Scientist: The target is HypC, a hydrogenase maturation factor from Pseudomonadota: MCLAVPARVTDLLPDAMARVDVGGIGKTVSVALVEDLAVGDYVILHVGHALARLDPEEAEKTLALIQEMADLGAEEAAAGEPGAS

The starting binder is a nanobody: QVQLVESGGGLVQAGGSLRLSCAASGFTLSTYDAAWYRQAPGKEREWVAAILVLGGETRYADSVKGRFTISRDNAKNTVYLQMNSLKPEDTAVYYCNVDEFTDDYLGPEYWGQGTQVTVSA

The two are predicted to dock like this:
Amino acid sequence: MCLAVPARVTDLLPDAMARVDVGGIGKTVSVALVEDLAVGDYVILHVGHALARLDPEEAEKTLALIQEMADLGAEEAAAGEPGAS
Amino acid sequence: QVQLVESGGGLVQAGGSLRLSCAASGFTLSTYDAAWYRQAPGKEREWVAAILVLGGETRYADSVKGRFTISRDNAKNTVYLQMNSLKPEDTAVYYCNVDEFTDDYLGPEYWGQGTQVTVSA
Repeated sequence: MCLAVPARVTDLLPDAMARVDVGGIGKTVSVALVEDLAVGDYVILHVGHALARLDPEEAEKTLALIQEMADLGAEEAAAGEPGAS
Repeated sequence: QVQLVESGGGLVQAGGSLRLSCAASGFTLSTYDAAWYRQAPGKEREWVAAILVLGGETRYADSVKGRFTISRDNAKNTVYLQMNSLKPEDTAVYYCNVDEFTDDYLGPEYWGQGTQVTVSA
């Protein structure tokens, strides 16, 4: 399944490049397709390129949903029956 | 085991040339974006150049445009930085950086250990 995780701009670089954070992992990407990007903005990535700026509120909701789904998976694993004793 | 090994640094006089290499083992570079960064003593790490998978595009910091060329040789699993017309201000440790893009962009980022370039006046 292809779920677009919002990427947060952490540093702006020359020649329309930027550093971003995706789920705690740093990436160096092209931002040539997105105008007036600033540190702290959220973007959608595709193959090393930012395609669009995201609304901050919508990006935070998406990140919160992703976190909630991860938390539910961890709870289900922890709530599994004790090992065969 | 994944490795990035940088080489080609050294001492060179101003106006000279060097070619840096970043060889990958344990994975295939052809699906990775690659970049060079550098850090001089007492300064912040600075992005220098990138070569992108999509479109084969290359990008350069303003301070190196026209003098440096980034390239890739997929048969040798290696990324290069050709540095011409070197200046004393190019003195730094140069680092190779690569990023694999997965569907969720949570794939690893790799860095080399760095190679020293020193340009004397």

How does it sit?

Colleague: All structures and outcomes here come from computation, not experiment. Numbering is sequential along each chain, not by antibody convention.

The binder's framework W47 rests on target L13, P14 and M17, while binder R59, Y60 and K65 engage target D15. In CDR2, L54 meets target V47 and H49. CDR3 spreads across the target's strands, with Y105 against target L45 and H46, and E109 salt-bridged to target R19.

Scientist: Is the L52M and L54R variant a gain or a loss for binding?

Colleague: A predicted loss. In CDR2, M52 settles against target M17, but R54 keeps only target V47, losing H49. Binder R59 also loses its hydrogen bond to target S30. Either substitution could be responsible.

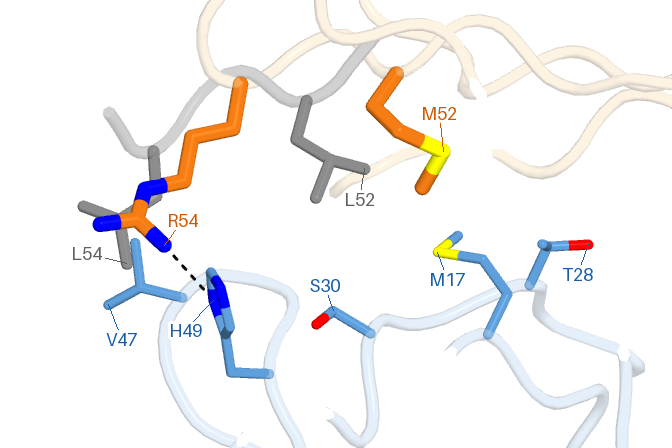
L52M and L54R near target M17, V47 and H49, with old side chains gray, new ones orange and target residues blue. Dashes in these pictures mark polar contacts in a single prediction; only those that persist from model to model count as bonds in the text.

Scientist: Tell me whether D103E with Y105I affects binding.

Colleague: Not appreciably, as modelled, so the baseline stays. In CDR3, isoleucine gives up tyrosine's hydrogen bonds to the target backbone but lies against target V5 and L45, which may compensate. E103 makes no lasting contact.

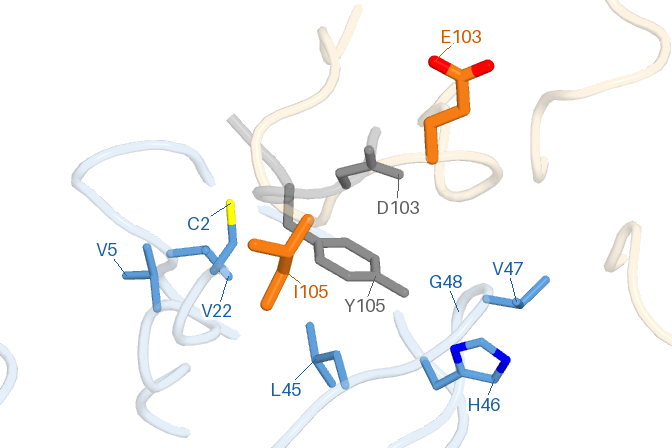
D103E and Y105I near target C2, V5, L45 and H46.

Scientist: What do F101P and D103E do to affinity?

Colleague: They raise predicted affinity, and this variant becomes the baseline. Proline sits on target V47, whereas phenylalanine meets target V29 and G48. E103 only brushes target C2 and A4. Proline may steady CDR3, though its effect isn't isolated.

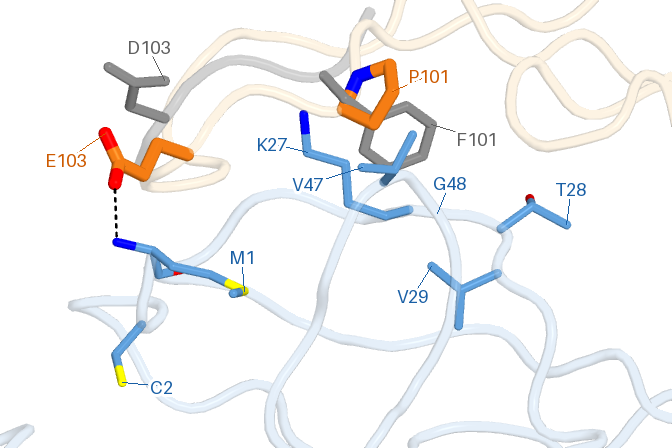
F101P and D103E near target C2, V29, V47 and G48.

Scientist: How do E103I and L106F look for binding?

Colleague: Unremarkable, with predicted binding unchanged, so neither is kept. F106 meets target G23 instead of V5 and V22, and I103 finds no stable partner. Binder G107 loses its backbone hydrogen bond to target K27, at no evident net cost.

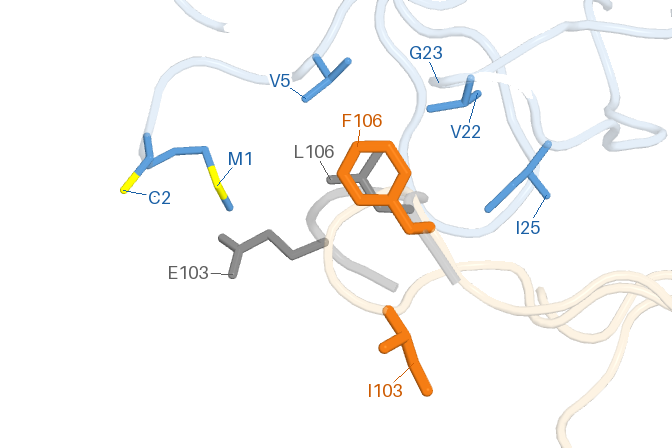
E103I and L106F near target C2, V5, V22 and G23.

Scientist: L106K with E109L: keep or toss?

Colleague: Toss; predicted binding worsens greatly, with no reliable placement on the target. Plausibly, lysine's charge suits the target's nonpolar V5 and V22 poorly, while leucine cannot replace the salt bridge to target R19.

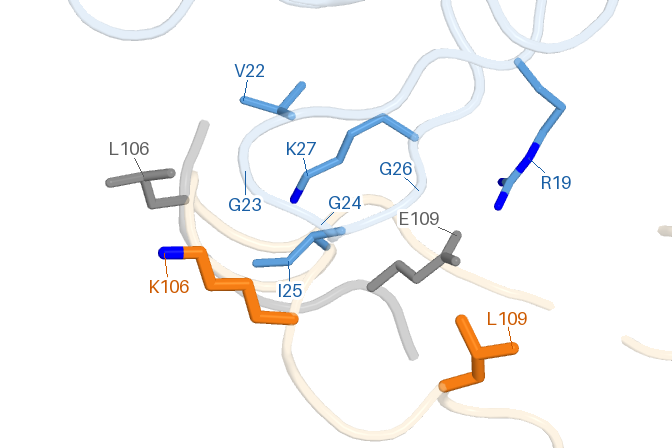
L106K and E109L laid onto the baseline's pose, near target R19, V22 and G26.

Scientist: Is R59F with P101L a gain or a loss, in your view?

Colleague: A large predicted loss, and the binder's position becomes uncertain. Phenylalanine cannot supply arginine's hydrogen bonds to target S30 and the backbone of D15 and A16. Losing proline's rigidity beside target V47 may also matter.

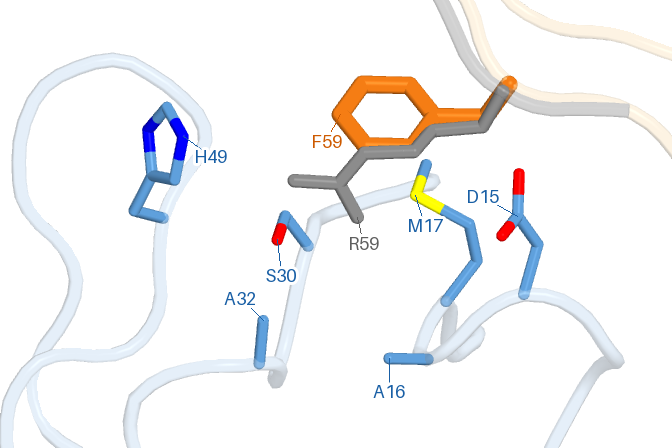
R59F near target D15, A16, M17 and S30.

Scientist: Do D99P and G107F affect binding?

Colleague: They seem to: modelled binding weakens sharply, leaving no convincing complex. In the baseline, D99 lies against target K27, and G107's backbone hydrogen-bonds to that lysine. A rigid proline and a bulky ring could distort this part of CDR3.

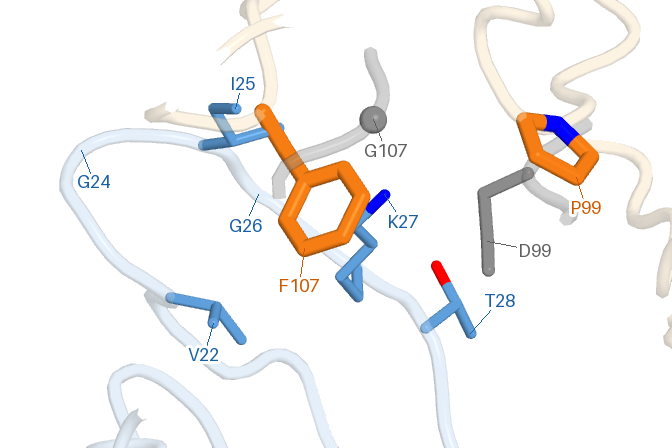
D99P and G107F laid onto the baseline's pose, near target G26, K27 and T28.

Scientist: What do Y105E and E109Q do to affinity?

Colleague: They lower computed affinity substantially. E105 still reaches target L45 but loses tyrosine's packing against target V22 and H46. Q109 hydrogen-bonds to the backbone of target G26 but lacks the salt bridge to R19. Charge may be leaving a useful site and entering a largely nonpolar one.

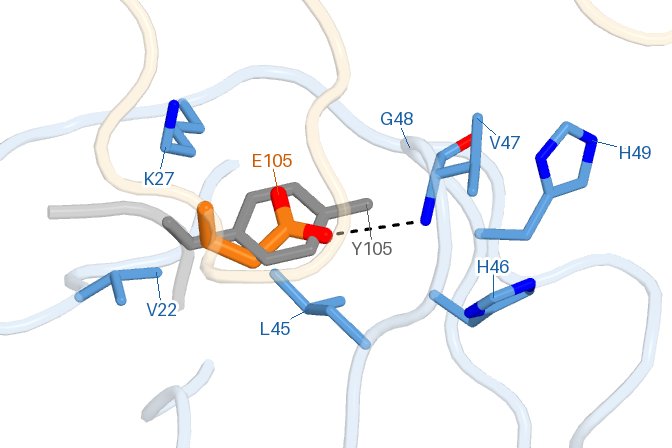
Y105E near target V22, K27, L45 and H46.

Scientist: How do T58K and E103T look?

Colleague: Predicted binding holds steady, and so does the baseline. In CDR2, either side chain at 58 only grazes target D15, while T103 loses a faint touch on target C2 and A4. Both positions appear peripheral.

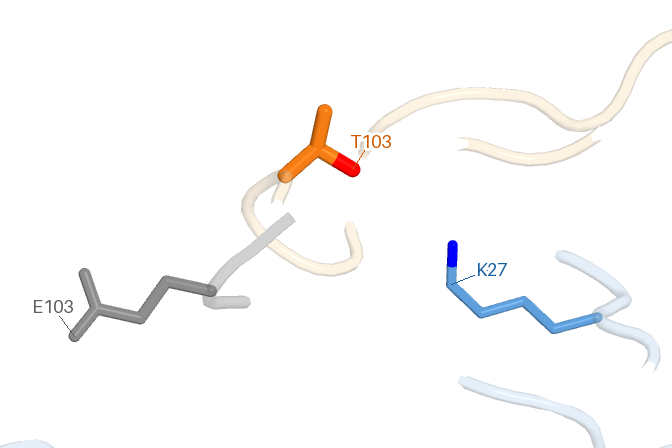
E103T near target K27, with the old binder laid onto the new pose.

Scientist: D99E with E103N: keep or toss?

Colleague: Toss; predicted binding is much worse, with no dependable arrangement. Position 103 tolerates other substitutions, so suspicion falls on 99, where glutamate keeps the charge but may be too long beside target K27.

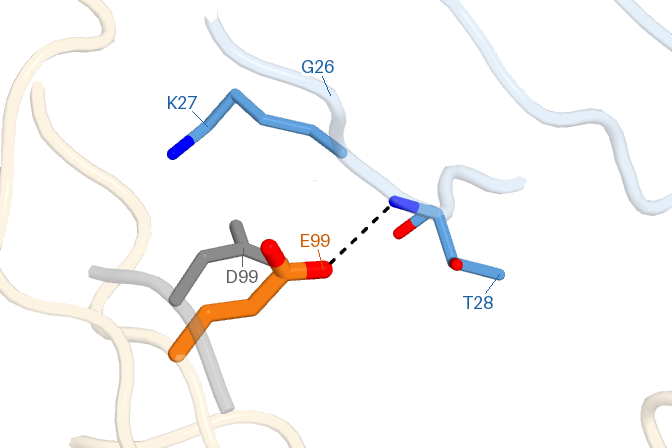
D99E near target G26, K27 and T28.

Scientist: Would you call T58D with P101N a gain or a loss?

Colleague: A predicted loss, though the contacts explain little. D58 still skims target D15, and N101 still meets target V47. Repulsion between the aspartates and a looser CDR3 are both possible causes.

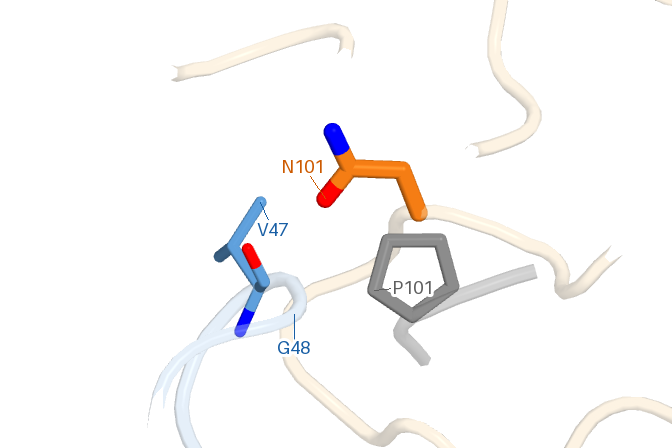
P101N near target V47 and G48.

Scientist: Tell me whether N97H with E103I affects binding.

Colleague: It seems to: computed binding weakens greatly, and no trustworthy pose emerges. N97, at the base of CDR3, lightly touches target R19 and T28, where a ring may not fit. E103I also appears in a neutral variant, making histidine the likelier cause.

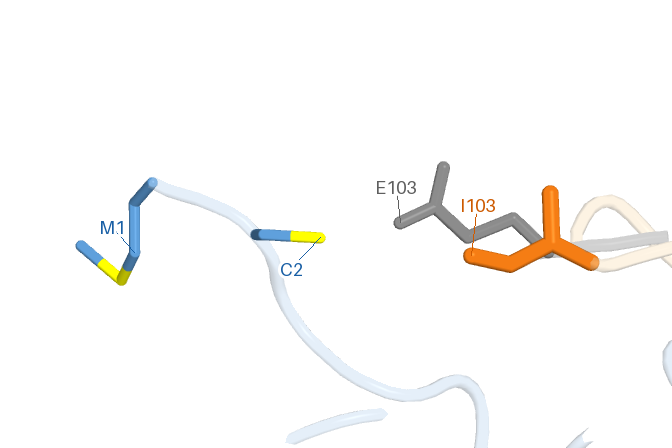
E103I near target M1 and C2.

Scientist: What do Y105V and P108I do to affinity?

Colleague: They lower it steeply, by prediction. Neither new residue holds a target contact, so tyrosine's packing against target V22, L45 and H46 disappears, as does binder G107's bond to target K27. Replacing P108 may reshape the loop, so valine alone can't be blamed.

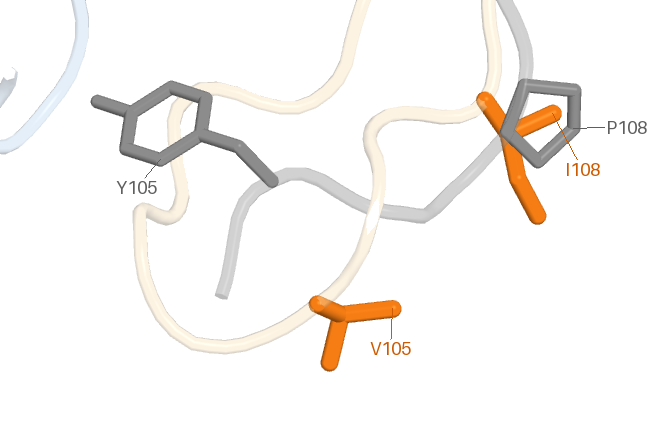
Y105V and P108I, with the old binder laid onto the new pose and no target residue close enough to draw.

Scientist: How do D33E and L52I look for binding?

Colleague: Poor; modelled binding deteriorates. Both positions move from glancing to closer contact, CDR1's E33 with target G48 and I52 with target M17 and G48. However, binder P101 leaves target V47, so the new packing may displace something more useful.

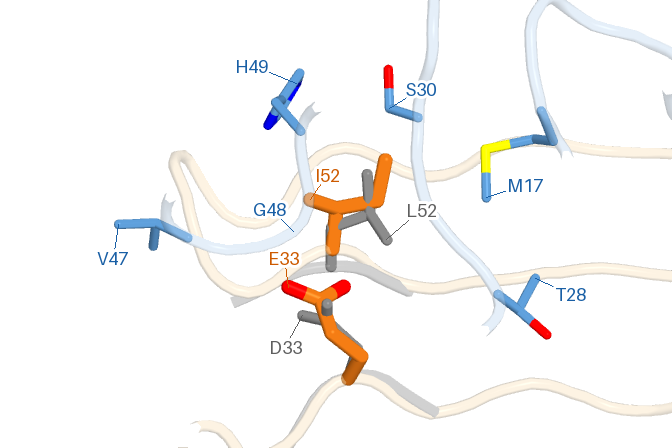
D33E and L52I near target M17, V47 and G48.

Scientist: L52W with G107T: keep or toss?

Colleague: Toss; predicted binding is far weaker. Tryptophan spreads over target M17, S30, G48 and H49, while binder L54 loses target H49. T107 retains the backbone bond to target K27. Crowding or loop strain is possible, but the contacts don't explain so large a drop.

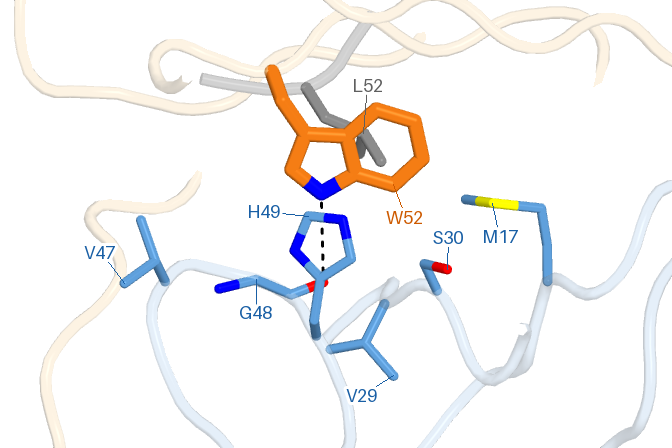
L52W near target M17, S30, G48 and H49.

Scientist: Is D104N with Y105S a gain or a loss?

Colleague: A predicted gain, and both join the baseline. Serine stays against target V22 and L45 without tyrosine's bonds to the target backbone. N104 brushes target L3 and V5, and binder E109 gains a hydrogen bond to the backbone of target G26. Less bulk and charge may let the loop settle beside this nonpolar patch, though neither substitution is tested alone.

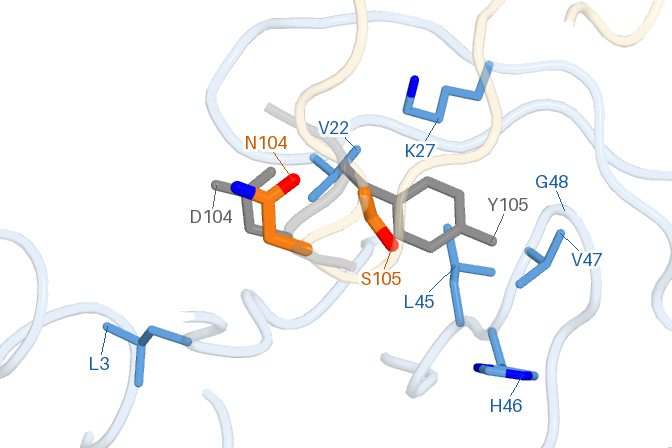
D104N and Y105S near target L3, V22 and L45.

Scientist: Which design is best overall?

Colleague: The one carrying F101P, D103E, D104N and Y105S. Its predicted binding is far better than the starting design's, with moderate confidence in the interface. Its sequence is: QVQLVESGGGLVQAGGSLRLSCAASGFTLSTYDAAWYRQAPGKEREWVAAILVLGGETRYADSVKGRFTISRDNAKNTVYLQMNSLKPEDTAVYYCNVDEPTENSLGPEYWGQGTQVTVSA

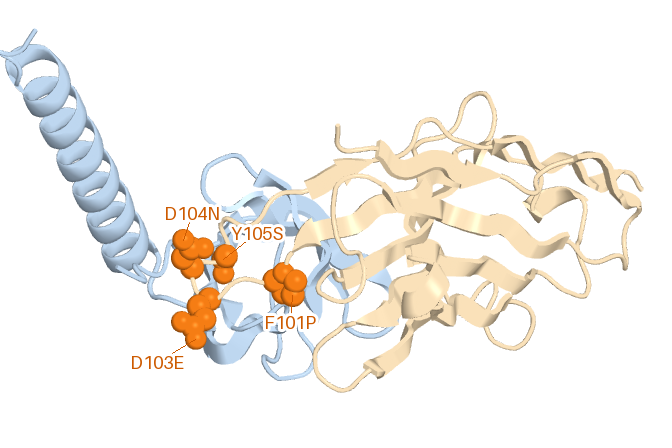
The final complex, with the target pale blue, the binder pale orange and the substituted side chains as orange spheres.

Scientist: What does this target want from a binder?

Colleague: The predictions favor a design with polar anchors: binder R59 and K65 at target D15, Y37 and N97 at target T28, D99 and G107 at target K27, and acidic E109 at target R19. Hydrophobic packing comes from W47 and L52 on target M17, L54 and P101 on target V47, and L106 on target V5, V22 and I25. The framework positions go untested, and all substitutions come in pairs, so individual preferences are inferences.

Position 105 needs no ring: serine and isoleucine both appear in variants that hold or improve predicted binding, though glutamate and valine appear in much poorer ones. Position 103 looks permissive. The predictions argue against added bulk at 52, 97, 99 and 107, charge at 54, 105 and 106, and replacing R59, E109 or the prolines at 101 and 108.